The target is the Cyclic-phosphate processing Receiver domain-containing protein.

Target sequence: MKLWVDDIRTPPEGWAWAKTSDEALWLIDVAAYSGRDFEAISLDHDLGGDDTTRPVVLWMAEHDHWPGRVHVHSSNPPGVEWLRGMVERYGPGVTLR

Starting minibinder sequence: SFKEELKELKDKLMDVYFEIVKISKYDPKYQMLEYLVLAGVYHLKKGNPKEAIKTLEEAIKNAEEKGLDEKVKEKLKKILEEMKKVAQ

Predicted complex (target, then binder):
């Protein structure tokens, strides 16, 4: 499975879509409980209001539970830097795009 | 009550999710259905039955287009009809 996390932009064909950090975390957590990992997760940074994808990356780092690939598709340069930095530091086996 | 009915529907749909996971581990045709059913459970958990109905309609359409298991489709259609009655 591939997961697209973005509140506005629609996913590429064949990707699951989460519009909030809460939904993304729930999908990731339940899939992991079921013995399923996403093969790829693509992150916007800003998800509307005060919501961001930072909690998603923090959860993955805390639990050492990463998809094979992480993509960052945000246009927010500080957000991109933060997300990519976390993956680089705490997800050494992750293919970062 | 409405909340109790919604919780029962959520639990039923979650059971179908776990059935799908057992298949999708070995059959990638079920991967989108796995996601759509889990997203439906999320909407029921959040008290959004209209969004759950929309998501489950997408799930059934996906299952039909991919020619997926008939027993799984029957369970999803039954749950969808129950959701529509509750969300009236």

All structures and binding effects described here are predictions, and none has been measured.

## Candidate 1: E34->T

In the starting design, which is the first template, binder E34 on helix 2 forms a salt bridge with target R36. What does E34->T do?

The candidate is expected to be a weaker binder. Its placement on the target is uncertain, but threonine is short and neutral, so losing the charge pair is the likely cost.

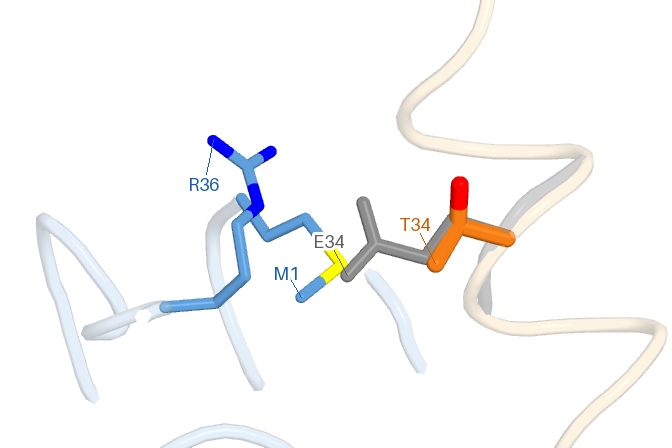
E34->T overlaid on the template's pose near target M1 and R36, with the old side chain gray, the new one orange and target residues blue. Dashes in these pictures mark polar contacts in a single prediction; the text follows the consensus of the predictions, so the two can differ.

## Candidate 2: Y17->D

Binder Y17, on helix 1, rests against target V30. How does Y17->D compare with the template?

A much weaker binder is expected, and no reliable bound arrangement emerges. Aspartate probably fails to cover the valine as the ring does, while bringing a charge to a nonpolar surface.

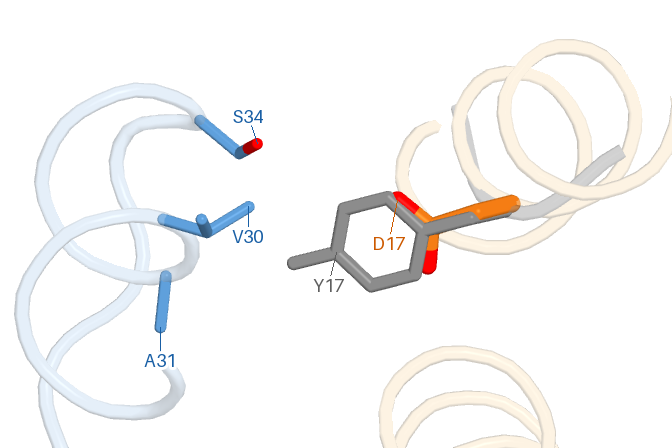
Y17->D overlaid on the template's pose, with target V30, A31 and S34.

## Candidate 3: V21->E

A turn further along helix 1, binder V21 touches target S34. What follows from V21->E?

This substitution is expected to weaken binding. The new contacts cannot be assigned with confidence. Although target R36 is nearby, a long polar side chain may fit poorly where compact valine sits.

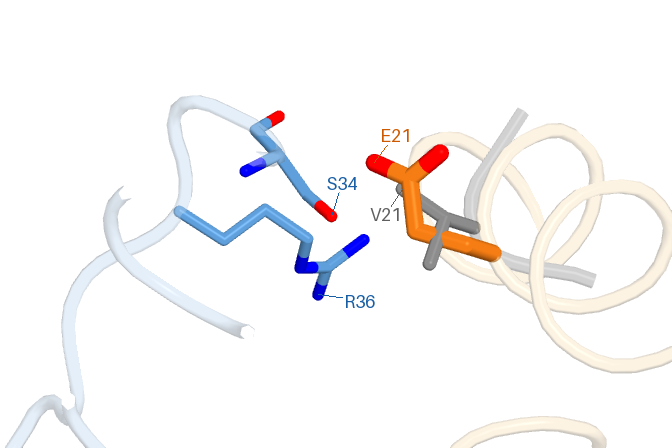
V21->E beside target S34 and R36.

## Candidate 4: K25->Q

Binder K25 lies in a loop and only grazes target S34 and R36. Does K25->Q matter?

It does: the prediction is for a weaker binder, with no well-defined position on the target. The lysine's faint contacts do not explain this result.

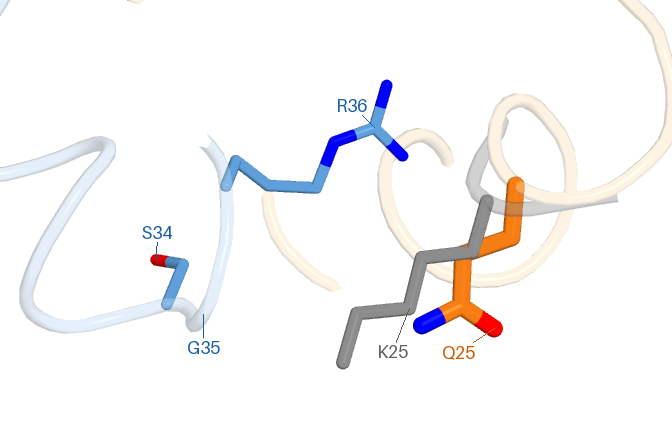
K25->Q with target S34, G35 and R36.

## Candidate 5: M32->L

On helix 2, binder M32 lies against target loop residues G14 and W15. How does M32->L fare?

It is expected to bind more weakly than the template, and the modelled complex is unreliable. Both side chains are hydrophobic, so shape may be the difference: flexible methionine could follow a surface that shorter, branched leucine cannot.

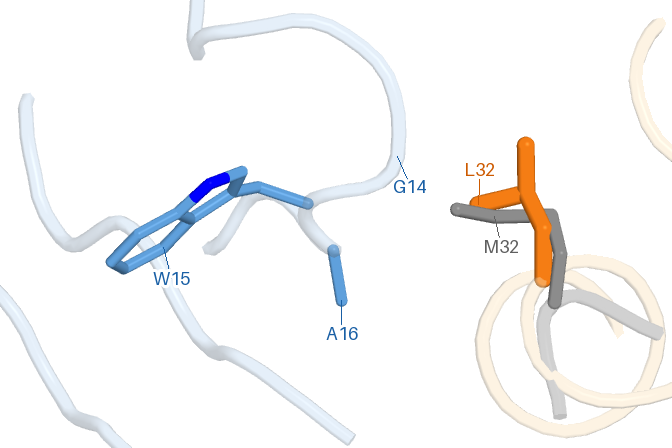
M32->L beside target G14, W15 and A16.

## Candidate 6: V21->H

The template still has binder V21 against target S34. What happens with V21->H?

The expected result is a weaker binder. Histidine cannot be placed with confidence, but like glutamate it is larger and more polar than valine, which suggests a preference here for a small nonpolar side chain.

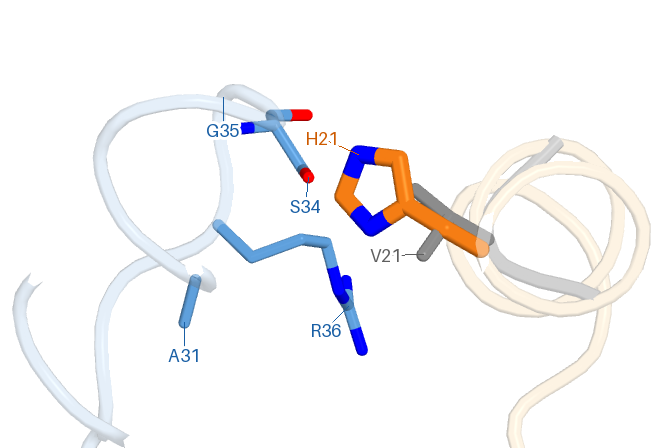
V21->H overlaid on the template's pose, with target A31, S34, G35 and R36.

## Candidate 7: Y17->K

Y17->K puts a long, positively charged side chain where the binder's ring meets target V30. Which way does predicted binding move?

This candidate is expected to be a weaker binder, and how it would dock is unclear. The setback is smaller than with aspartate, perhaps because lysine's hydrocarbon stem offers some nonpolar surface, but neither charged residue appears to replace tyrosine.

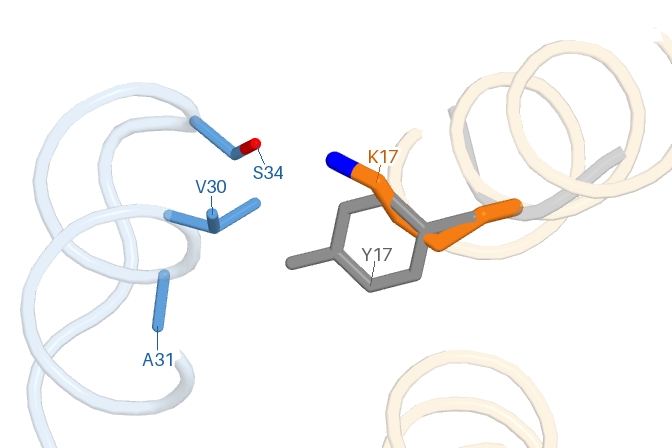
Y17->K overlaid on the template's pose near target V30, A31 and S34.

## Candidate 8: V41->W

Binder V41, on helix 2, makes only glancing contact with target W26. What is the effect of V41->W?

Weaker binding is expected. No trustworthy structure shows where the new ring goes, though a plausible reading is that there is too little room for it beside the target's own tryptophan.

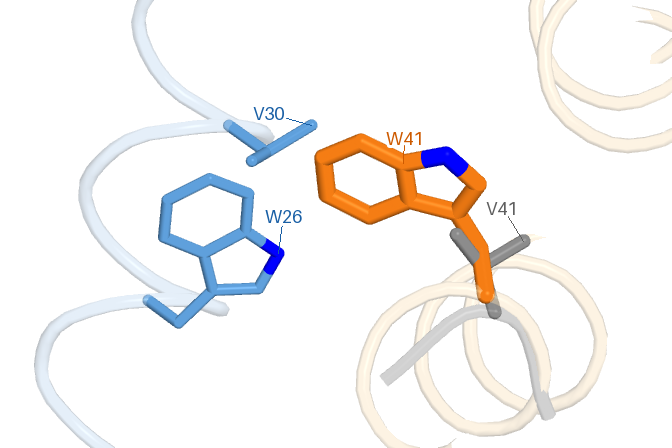
V41->W with target W26 and V30.

## Candidate 9: Y42->Q

Binder Y42, on helix 2, hydrogen bonds to target D22 and presses against target D22, E23 and W26. How does Y42->Q compare?

It is expected to be a far weaker binder, with no dependable docking geometry. Glutamine can form hydrogen bonds too, so the missing feature is probably the broad aromatic face.

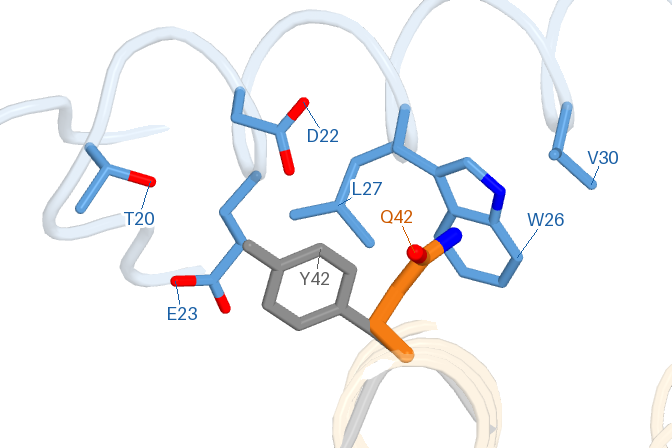
Y42->Q overlaid on the template's pose, with target T20, D22, E23, W26, L27 and V30.

## Candidate 10: L38->A

In the middle of helix 2, binder L38 contacts a hydrophobic patch formed by target W26, L27 and V30. What does L38->A do?

A stronger binder is expected, and this candidate becomes the template. Binder A38 makes a backbone hydrogen bond to target W26, while binder Q31 loses contact with target M1. The smaller side chain may let the helix settle closer to the tryptophan. A residue can touch several neighbours and still be too large for its site.

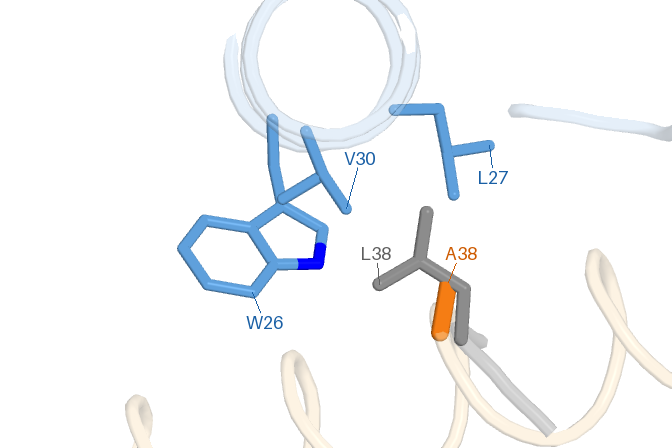
L38->A facing target W26, L27 and V30.

## Candidate 11: V41->L

With A38 in the template, binder V41 now sits against target W26. What comes of V41->L?

The candidate is expected to bind much more weakly, and its bound position is unresolved. Leucine, like tryptophan, is larger than valine, so crowding against the target's ring could account for both results.

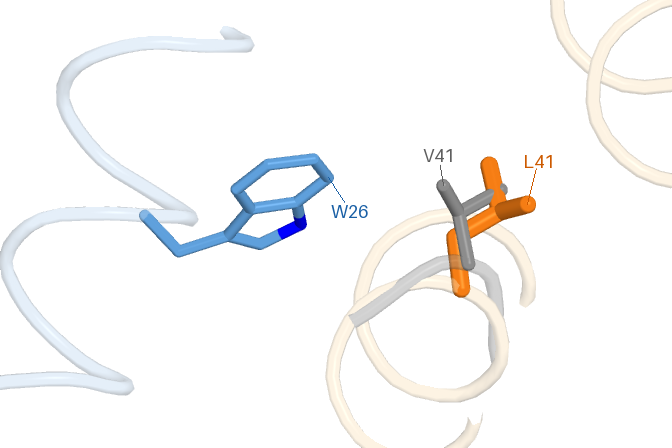
V41->L beside target W26.

## Candidate 12: E34->Q

Binder E34 lies along target R36 and forms a salt bridge with it. E34->Q keeps about the same shape without the charge. How does it fare?

Expect a weaker binder. Binder Q34 has no lasting contact with the target. Binder Y35 also changes partners, gaining target M1 and F38 but losing target L27 and its hydrogen bond to the backbone of target W17. Together with the threonine result, this suggests that the negative charge matters.

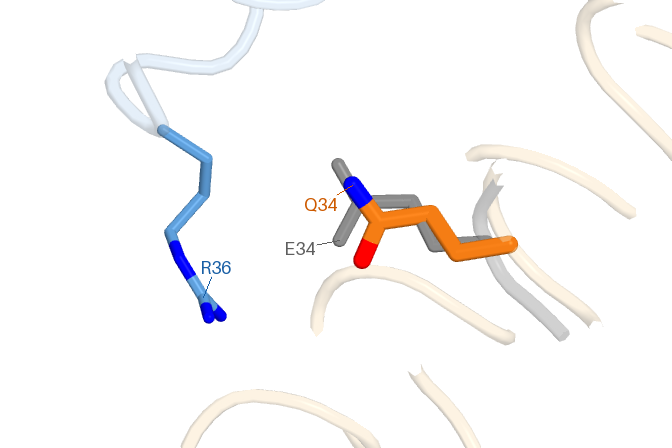
E34->Q next to target R36.

## Candidate 13: Y42->F

Binder Y42 still contacts target D22, E23 and W26, with a hydrogen bond to D22. What happens when Y42->F removes its hydroxyl?

This candidate is expected to be a far stronger binder and becomes the template, carrying A38 and F42. The ring keeps the same neighbours without the hydrogen bond. Elsewhere, binder V21 trades target S34 for Y33, binder Q31 meets target R36, and binder M32 meets target W15. Binder Y35 loses target L27 and its bond to the target W17 backbone.

Read alongside glutamine, the result points to the ring as the useful part. The hydroxyl may cost more to withdraw from water than its hydrogen bond repays.

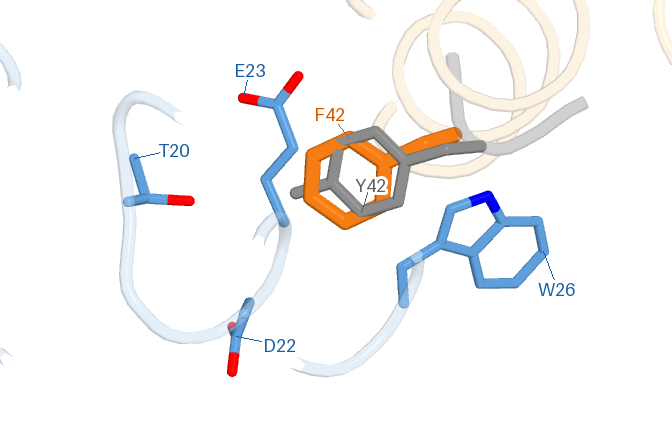
Y42->F with target T20, D22, E23 and W26.

## Candidate 14: Y26->G

Binder Y26 is a loop residue with no persistent target contact. Does Y26->G change anything?

Stronger binding is expected, so G26 joins A38 and F42 in the template. The glycine only brushes target R36. However, binder M14 gains contact with target W26 and V30, and binder Y17 gains a hydrogen bond to target S34. The contacts that binder V21, Q31 and M32 gained in the previous candidate are lost. The benefit is probably indirect, with a more flexible loop letting helix 1 seat differently.

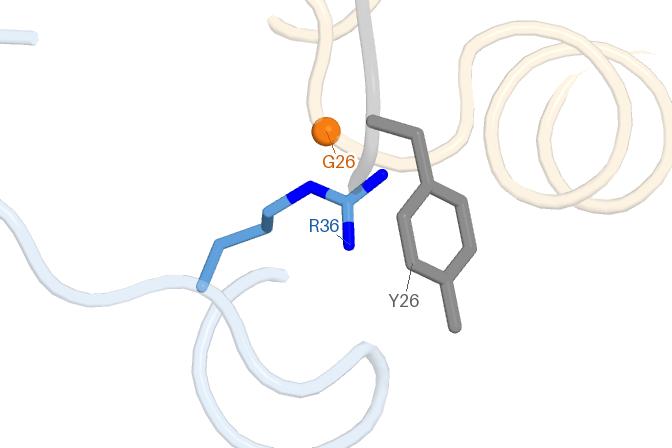
Y26->G near target R36, with the earlier binder overlaid on the new pose.

## Candidate 15: M14->F

On helix 1, binder M14 now rests on target W26 and V30. How does M14->F compare?

Binding is expected to be about the same, and the template keeps methionine. Phenylalanine touches the same target residues, which suggests that this patch accepts more than one hydrophobic shape.

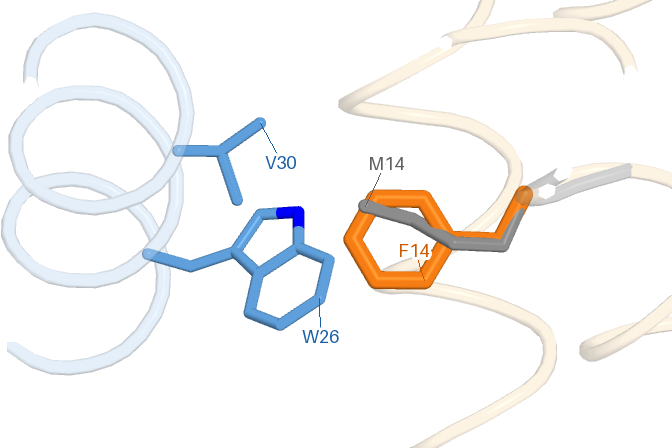
M14->F beside target W26 and V30.

## Candidate 16: M14->R

What if M14->R replaces that same binder methionine, next to target W26 and V30, with arginine?

A much weaker binder is expected. Binder R14 makes no consistent contact with the target. Since bulky phenylalanine is tolerated, the likelier problem is a charged group facing a nonpolar patch.

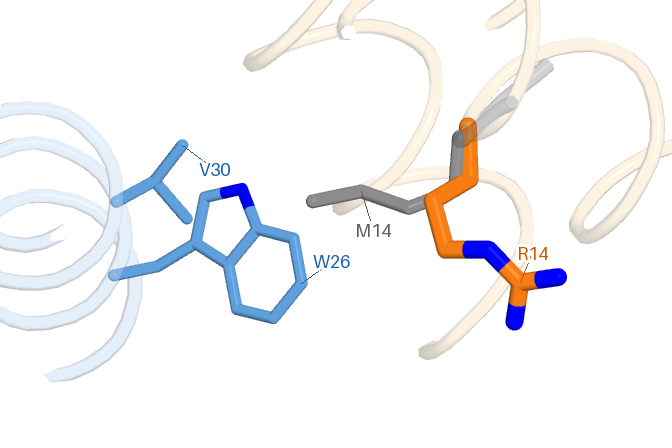
M14->R with target W26 and V30.

## Candidate 17: Y17->F

Binder Y17 touches target V30 and S34 and hydrogen bonds to that serine. What does Y17->F do?

It is expected to make a far weaker binder, so the template stands. Binder F17 contacts target V30 and Y33 but cannot make the hydrogen bond. Binder M14 loses target V30. Around target R36, binder V21 loses a backbone hydrogen bond, binder D27 gains one, and binder Q31 and E34 gain packing contacts.

The hydroxyl probably helps hold helix 1 in position. As aspartate and lysine also fall short, the site seems to favor a ring and a hydroxyl together.

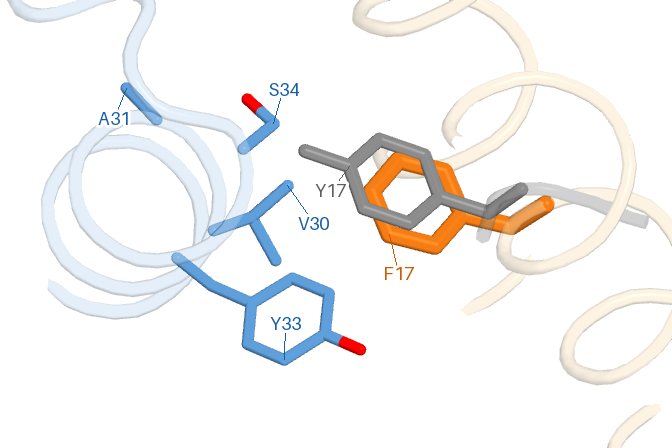
Y17->F among target V30, A31, Y33 and S34.

## What the predictions favor

The best design overall is candidate 14, which combines Y26->G, L38->A and Y42->F. It is expected to be a far stronger binder than the starting design, and its interface is predicted with confidence.

Final sequence: SFKEELKELKDKLMDVYFEIVKISKGDPKYQMLEYLVAAGVFHLKKGNPKEAIKTLEEAIKNAEEKGLDEKVKEKLKKILEEMKKVAQ

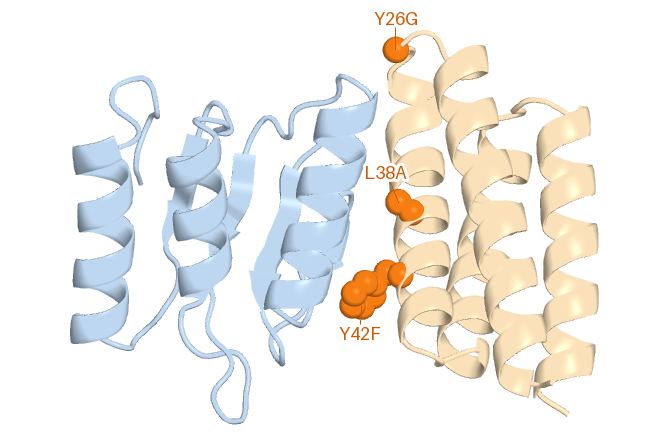
The final complex, with the target pale blue, the binder pale orange and the side chains that differ from the start as orange spheres.

The predictions favor a close nonpolar fit around target W26 and V30. On the binder, that means methionine or phenylalanine at 14, small alanine at 38, compact valine at 41 and phenylalanine at 42. They also favor valine at binder position 21 against target S34, methionine at 32 against target M1 and G14, and lysine and glycine at binder loop positions 25 and 26.

The best supported polar contacts are binder Y17 with target S34 and binder E34 with target R36. The final model also has binder Y35 bonding to the target W17 backbone, binder S24 bonding to target R36, binder K45 lying on target W26 and binder K46 pairing with target D22, though no substitution tests these directly.

The changes predicted to weaken binding are charges at binder positions 14, 17 or 21, extra bulk at 21, 38 or 41, leucine at 32, and loss of the charge at 34 or the ring at 42. Each tyrosine hydroxyl needs its own judgment: the predictions favor removing it at binder position 42 and keeping it at 17.